# Mutating a nanobody against topoisomerase II

An arginine on a strand of the target, topoisomerase II from Gammaproteobacteria, offers a binder a positive charge to pair with, a long side chain to lean on and a backbone open to hydrogen bonding. The binder here is a 124-residue nanobody.

Target sequence: MSNQTLIVDLQISADDYLLHYQGHVKQVSCVSRDGRRVQFPTKILQPFVTRSGIHGVFAIEFDRENRFVSIKRLA

Starting nanobody: QVKLEESGGGSVQTGGSLRLTCAASGRTSSLIAMGWFRQAPGKEREFVSGISLRGGRTGYADSVKGRFTISRDNAKNTVDLQMNSLKPEDTAIYYCAASELISADFREENMDYWGQGTQVTVSS

Numbering runs sequentially along each chain, without an antibody scheme. The arginine is target Arg37, and the nanobody's CDR3 loop lies along its strand, from Arg36 to Gln39. CDR2 meets a target loop running from Arg64 to Arg67. All structures, and all verdicts on whether binding rises, falls or holds, are computed rather than measured. Each step mutates the best nanobody so far, called the reference.

Step 1. Alanine 33 to threonine yields a binder predicted to grip the target more firmly than the starting design. Neither side chain at this CDR1 position keeps steady contact with the target, so the contacts do not explain the gain. Thr33 is carried forward.

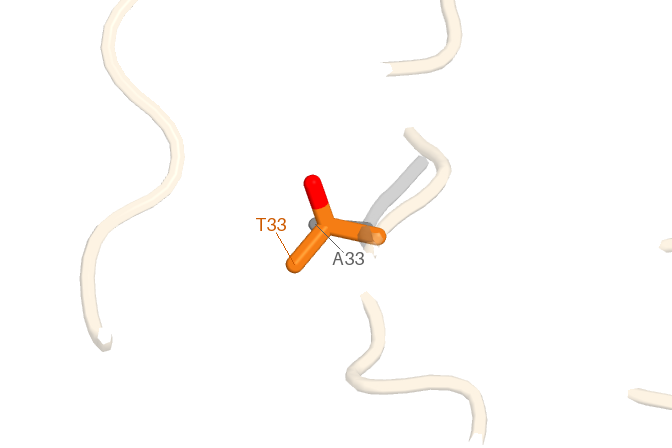
Alanine 33 to threonine, with the old side chain gray and the new one orange; target residues, blue in close-ups, are too distant to appear. The close-ups each come from a single predicted structure, whose polar contacts are dashed; the description keeps to bonds found in a majority of the models.

Step 2. The variant with serine 52 to leucine and arginine 57 to glutamate is predicted to be a far weaker binder than the reference. Both original CDR2 residues hydrogen-bond to target Glu65, and the variant cannot be placed reliably. Glu57 may repel Glu65, but the effects of the two mutations cannot be separated. Both are dropped.

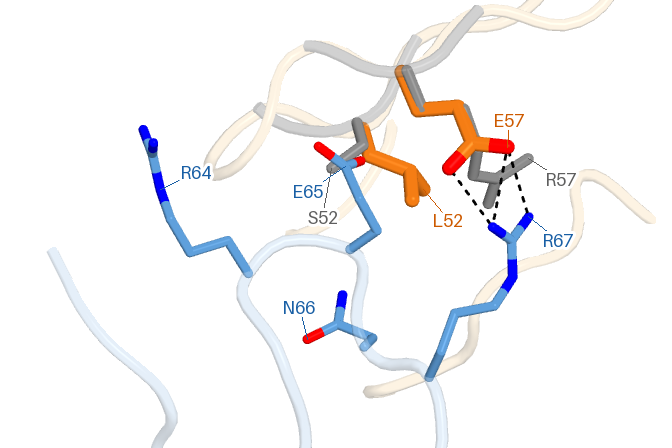
Serine 52 to leucine and arginine 57 to glutamate, beside target Arg64 to Arg67.

Step 3. Next to the reference, the variant with leucine 101 to lysine and serine 103 to histidine is expected to bind far worse. In CDR3, Leu101 rests against target Arg37, Val38 and Gln39, while Ser103 hydrogen-bonds to Gln39. No trustworthy complex emerges for the variant, perhaps through charge repulsion or crowding. The reference stands.

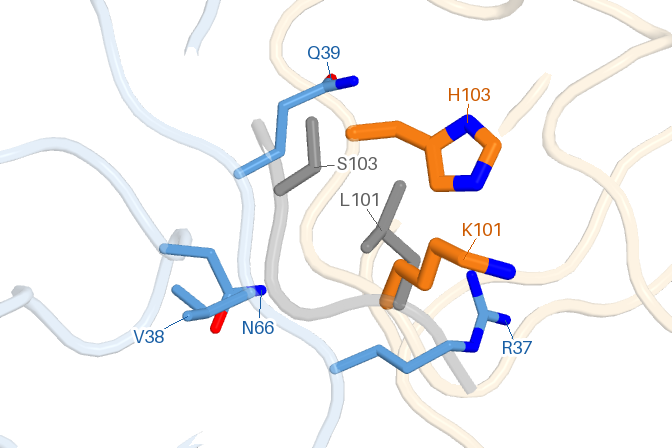
Leucine 101 to lysine and serine 103 to histidine, overlaid on the earlier pose near target Arg37, Val38 and Gln39.

Step 4. Aspartate 112 to tryptophan yields a binder with a far looser predicted grip than the reference. Asp112 in CDR3 forms a salt bridge with target Arg37, which a bulky neutral ring cannot replace. The variant's position on the target is uncertain, and Asp112 stays.

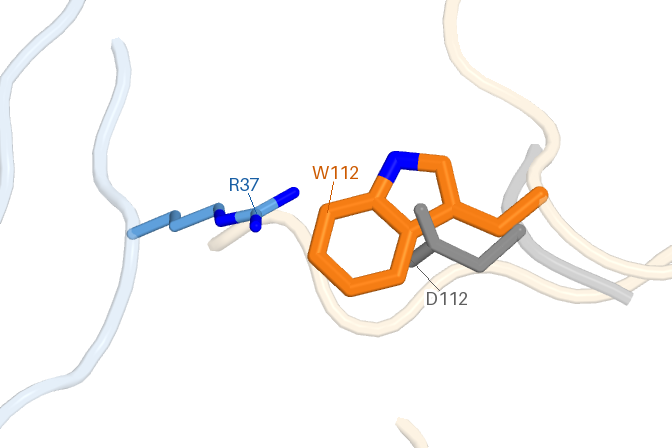
Aspartate 112 to tryptophan, beside target Arg37.

Step 5. The variant with isoleucine 32 to methionine and serine 52 to valine is modelled as a stronger binder than the reference. In CDR1, Ile32 grazes target Asn66, and Met32 grazes Gln4 as well. Val52 trades serine's hydrogen bond to target Glu65 for packing against it. Elsewhere, binder Arg54 gains contact with target Gln4, binder Ile102 reaches target Phe62, and binder Arg57 bonds to the Glu65 backbone, although binder Gly56 loses its bond to Glu65. The loops may settle more snugly, but neither mutation can take sole credit. Both are kept.

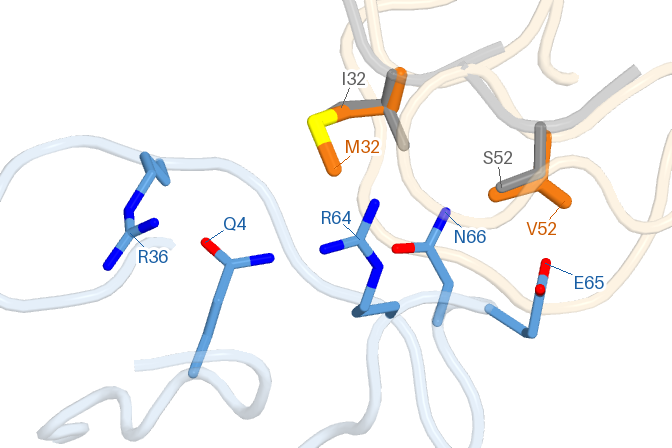
Isoleucine 32 to methionine and serine 52 to valine, near target Gln4, Glu65 and Asn66.

Step 6. Next to the reference, the arginine 57 to leucine variant is predicted to bind far worse. Leucine still touches target Glu65 and bonds to it through its own backbone, but arginine's bond to the Glu65 backbone disappears, as does the one from binder Ser103 to target Gln39. Arginine's polar tip seems worth having despite the like charge of nearby target Arg67. Arg57 stays.

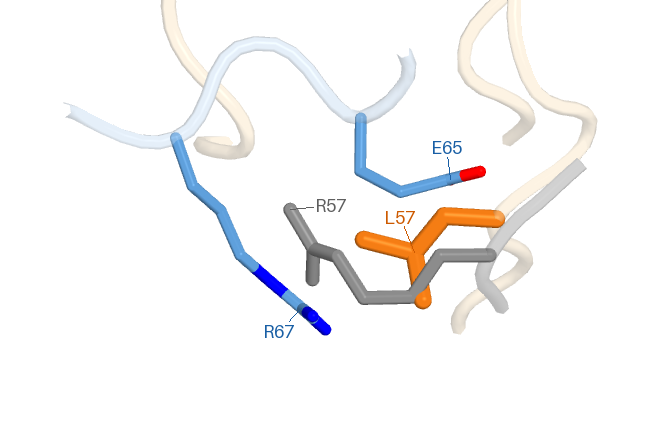
Arginine 57 to leucine, beside target Glu65 and Arg67.

Step 7. Glycine 55 to histidine with aspartate 105 to tryptophan yields a binder expected to hold far less firmly than the reference. Gly55 in CDR2 bonds backbone to backbone with target Arg64, whereas Asp105 in CDR3 only brushes target Gln39. The turn may need glycine's flexibility, but paired mutations and no dependable pose leave this a guess. Neither is kept.

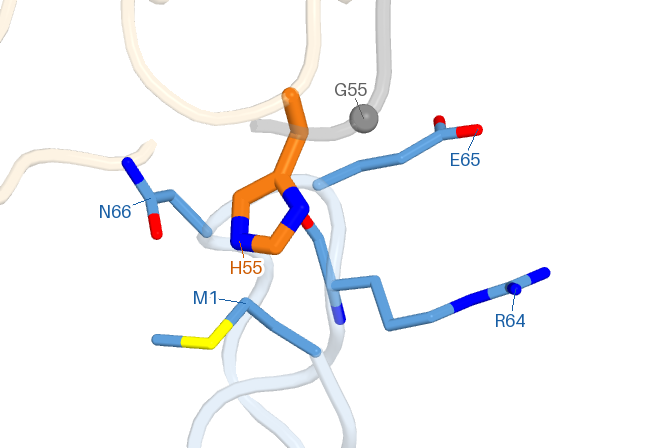
Glycine 55 to histidine, near target Met1, Arg64, Glu65 and Asn66.

Step 8. The glycine 56 to histidine variant is computed to be a weaker binder than the reference. His56 gains a backbone hydrogen bond to target Glu65, which glycine hardly touches. However, binder Arg54 stops packing against target Gln4 and Arg64, and binder Gly55 loses its bond to Arg64. The added side chain probably distorts the CDR2 turn, and Gly56 remains.

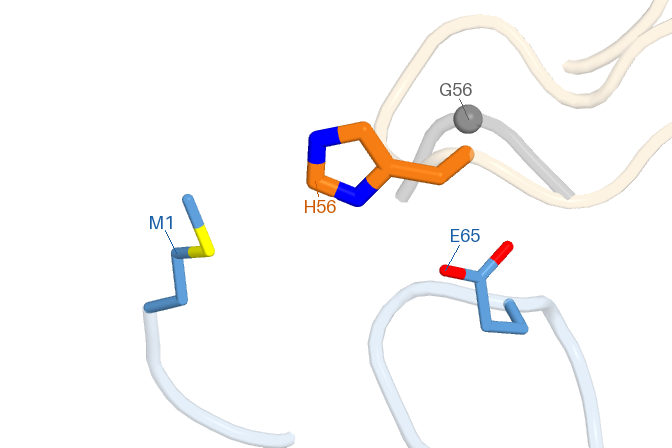
Glycine 56 to histidine, near target Met1 and Glu65.

Step 9. Next to the reference, the aspartate 112 to glycine variant is predicted to bind worse. The salt bridge to target Arg37 vanishes with nothing in its place. Since both tiny and bulky replacements fare poorly, the missing charge is the likely common cause. Asp112 is retained.

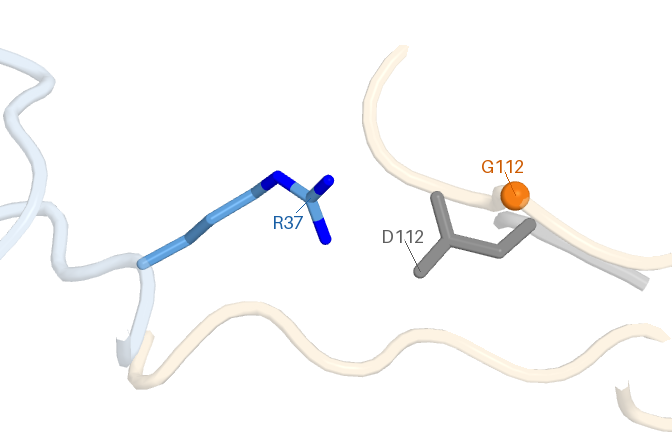
Aspartate 112 to glycine, beside target Arg37.

Step 10. Isoleucine 102 to tyrosine yields a binder modelled to grip less firmly than the reference. Ile102 in CDR3 nestles among target Leu6, Arg36, Val38, Phe62 and Asn66, and pairs its backbone with Arg37 and Gln39. Tyrosine keeps that pairing and adds hydrogen bonds to target Gln4 and Arg36, but loses Asn66. This largely nonpolar patch apparently values a compact fit above extra hydrogen bonds. Ile102 stays.

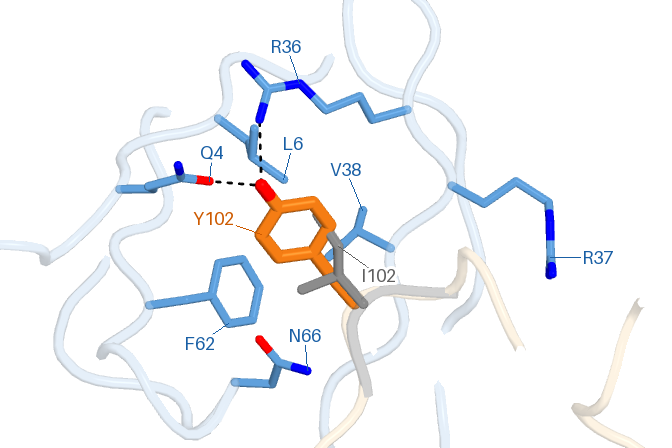
Isoleucine 102 to tyrosine, among target Gln4, Leu6, Arg36, Val38 and Phe62.

Step 11. The variant with valine 52 to phenylalanine and aspartate 112 to glycine is predicted to be a far weaker binder than the reference. Phe52 still lies against target Glu65, but the bridge to target Arg37 is gone. Binder Arg54 and Gly55 also lose contacts with target Arg64, and the backbone of binder Arg57 releases Glu65. Gly112 alone costs less, suggesting that the large ring adds harm by displacing CDR2. Both are discarded.

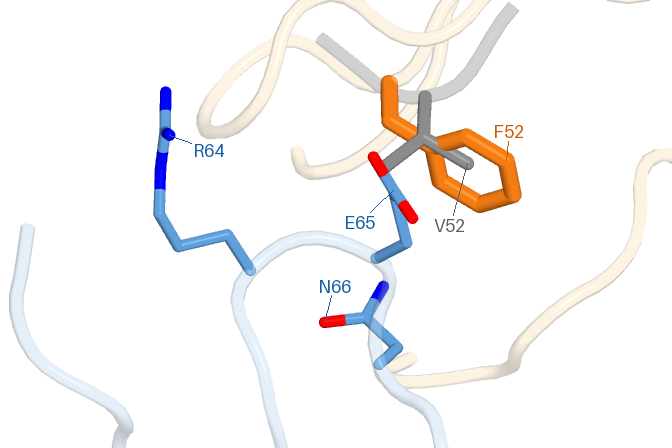
Valine 52 to phenylalanine, beside target Arg64, Glu65 and Asn66.

Step 12. Next to the reference, the arginine 57 to threonine variant is expected to bind worse. Threonine hydrogen-bonds to the side chain of target Glu65 and removes the like charge near target Arg67. Yet, like leucine, it misses the Glu65 backbone, so arginine's reach or charge probably matters. The reference is unchanged.

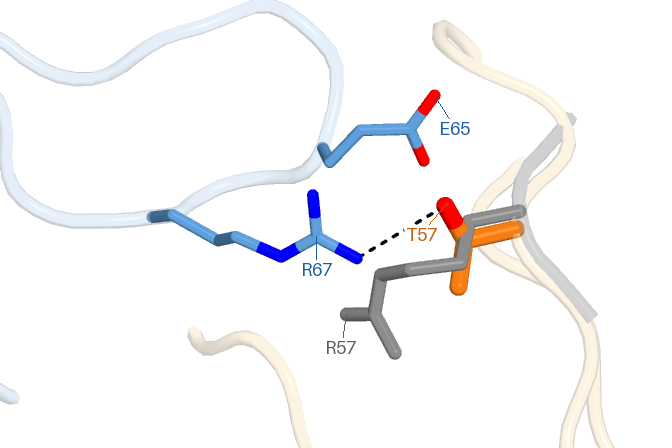
Arginine 57 to threonine, beside target Glu65 and Arg67.

Step 13. Serine 103 to isoleucine with aspartate 105 to asparagine yields a binder with a far weaker computed grip than the reference. Ile103 keeps the backbone bond to target Asn66 but only presses against target Gln39, where serine makes a hydrogen bond. Asn105 loses a faint touch on Gln39. The missing hydroxyl is a plausible cause, though untested alone. Neither mutation survives.

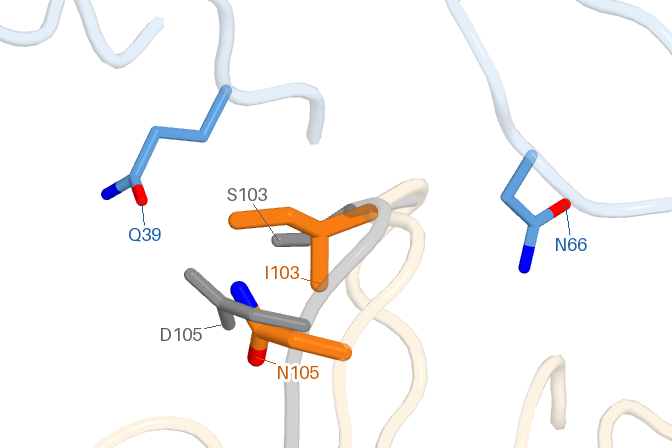
Serine 103 to isoleucine and aspartate 105 to asparagine, near target Gln39 and Asn66.

Step 14. The variant with isoleucine 102 to glutamine and serine 103 to leucine is predicted to be a far weaker binder than the reference. It has no reliable placement, so its contacts are unknown. Either mutation could be responsible: one brings a polar amide to the patch around target Val38 and Phe62, and the other removes the hydroxyl that bonds to target Gln39. Both are dropped.

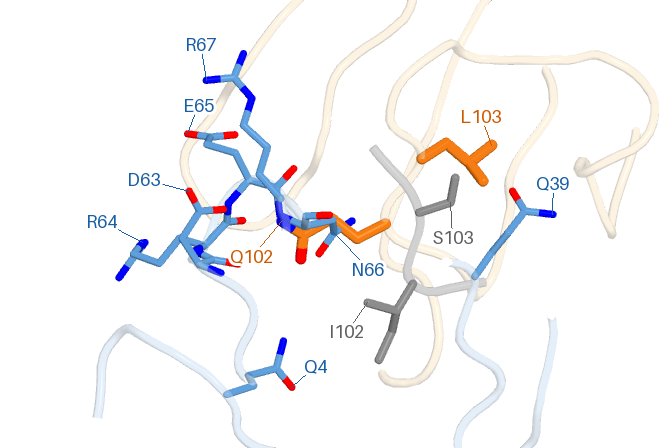
Isoleucine 102 to glutamine and serine 103 to leucine, overlaid on the earlier pose near target Gln4, Gln39 and Asn66.

Step 15. Next to the reference, the glutamate 100 to histidine variant is modelled to bind worse. Both side chains at this CDR3 position only skim target Arg37, so direct contacts explain little. Losing a negative charge near that arginine may be the cost. Glu100 stays.

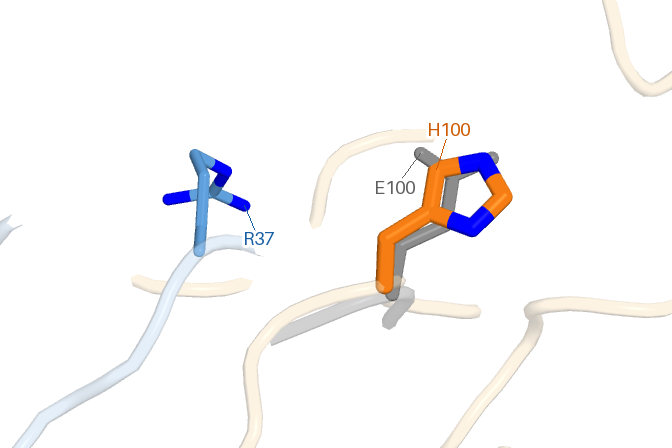
Glutamate 100 to histidine, beside target Arg37.

Step 16. Methionine 32 to leucine with leucine 101 to arginine yields a binder expected to grip less firmly than the reference. Position 32 remains marginal, brushing target Arg36 and Asn66. Arg101 still leans on target Arg37, but brings a like charge close and gives up Val38 and Gln39. That seems the likelier culprit, although the mutations are not separated. Neither is kept.

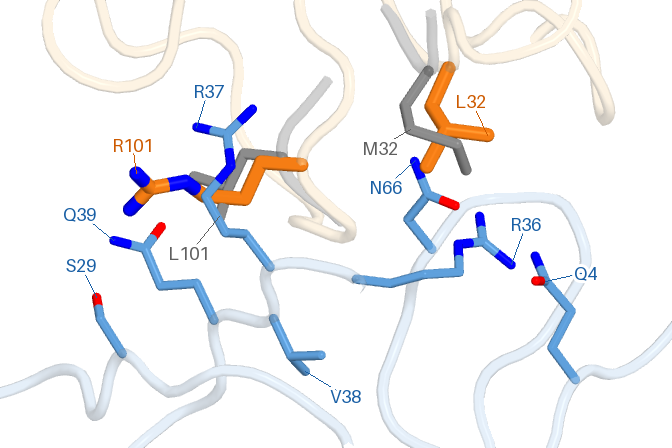
Methionine 32 to leucine and leucine 101 to arginine, near target Gln4, Arg36 to Gln39, and Asn66.

Step 17. The leucine 101 to isoleucine variant is predicted to be a stronger binder than the reference. Ile101 keeps the packing against target Arg37 and Val38 and loses that against Gln39, so its contacts do not account for the gain. Side chains branched next to the backbone favor strand conformations, which may help CDR3 align with the target strand. Ile101 is carried forward.

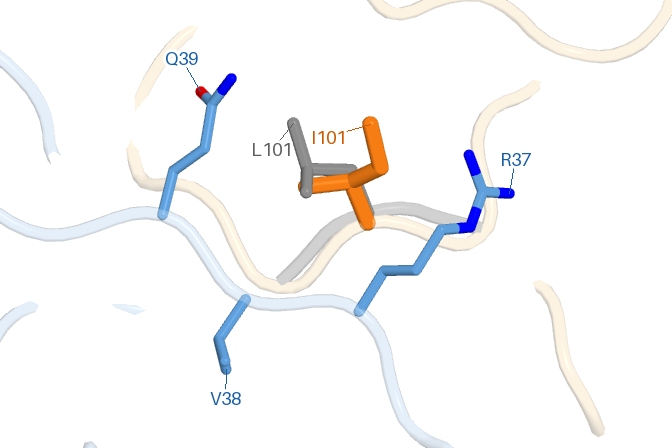
Leucine 101 to isoleucine, beside target Arg37, Val38 and Gln39.

Step 18. Next to the reference, the variant with asparagine 110 to aspartate and aspartate 112 to serine is computed to bind far worse. In CDR3, Asn110 hydrogen-bonds to target Gln39 and Asp112 pairs with target Arg37. The variant finds no convincing pose, suggesting that an acid at 110 cannot stand in for the one at 112. The reference stands.

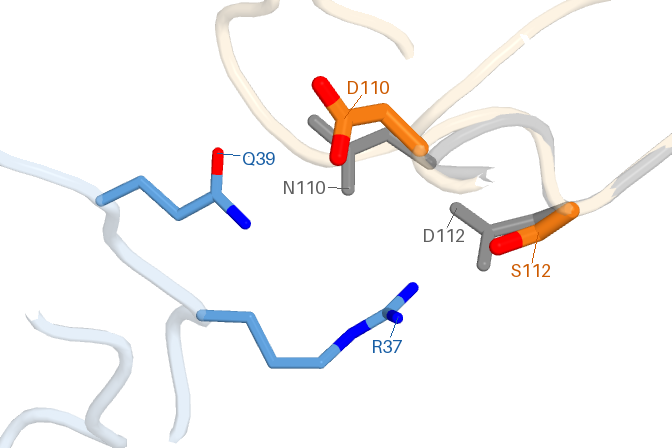
Asparagine 110 to aspartate and aspartate 112 to serine, overlaid on the earlier pose near target Arg37 and Gln39.

Step 19. Alanine 104 to asparagine yields a binder predicted to hold less firmly than the reference. Both side chains rest against target Arg67, but neighboring binder Ser103 loses its hydrogen bond to target Gln39. The larger residue may nudge CDR3 out of place. Ala104 stays.

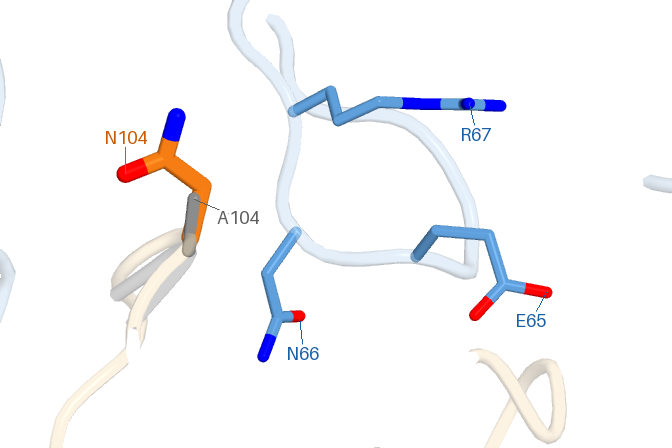
Alanine 104 to asparagine, beside target Glu65, Asn66 and Arg67.

The best design overall comes from step 17 and differs from the start by Met32, Thr33, Val52 and Ile101. It is predicted to bind far better than the starting nanobody, with moderate confidence in the modelled interface.

Final nanobody: QVKLEESGGGSVQTGGSLRLTCAASGRTSSLMTMGWFRQAPGKEREFVSGIVLRGGRTGYADSVKGRFTISRDNAKNTVDLQMNSLKPEDTAIYYCAASEIISADFREENMDYWGQGTQVTVSS

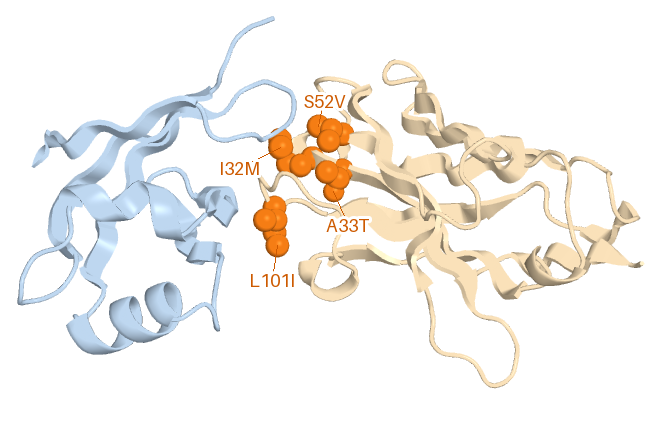
The whole final complex, with the target pale blue, the binder pale orange and side chains that differ from the start as orange spheres.

Along the target strand, the predictions favor compact, nonpolar isoleucines at binder positions 101 and 102, with Ile102 pairing its backbone to the strand and packing against target Val38 and Phe62. They favor acids near target Arg37, where binder Glu100 and Asp112 both form salt bridges in the final model. Binder Ser103 and Asn110 supply hydrogen bonds to target Gln39, and position 104 does better small.

At the target loop, the predictions favor a binder with arginine at 57, glycine at 56 and probably 55, and a modest side chain such as valine at 52, whose benefit appears only together with Met32. Thr33 helps without steady contact. They argue against bulk in the CDR2 turn, tyrosine at 102, removing either acid near target Arg37 and, from paired mutations only, a positive charge at 101 or a large residue at 103.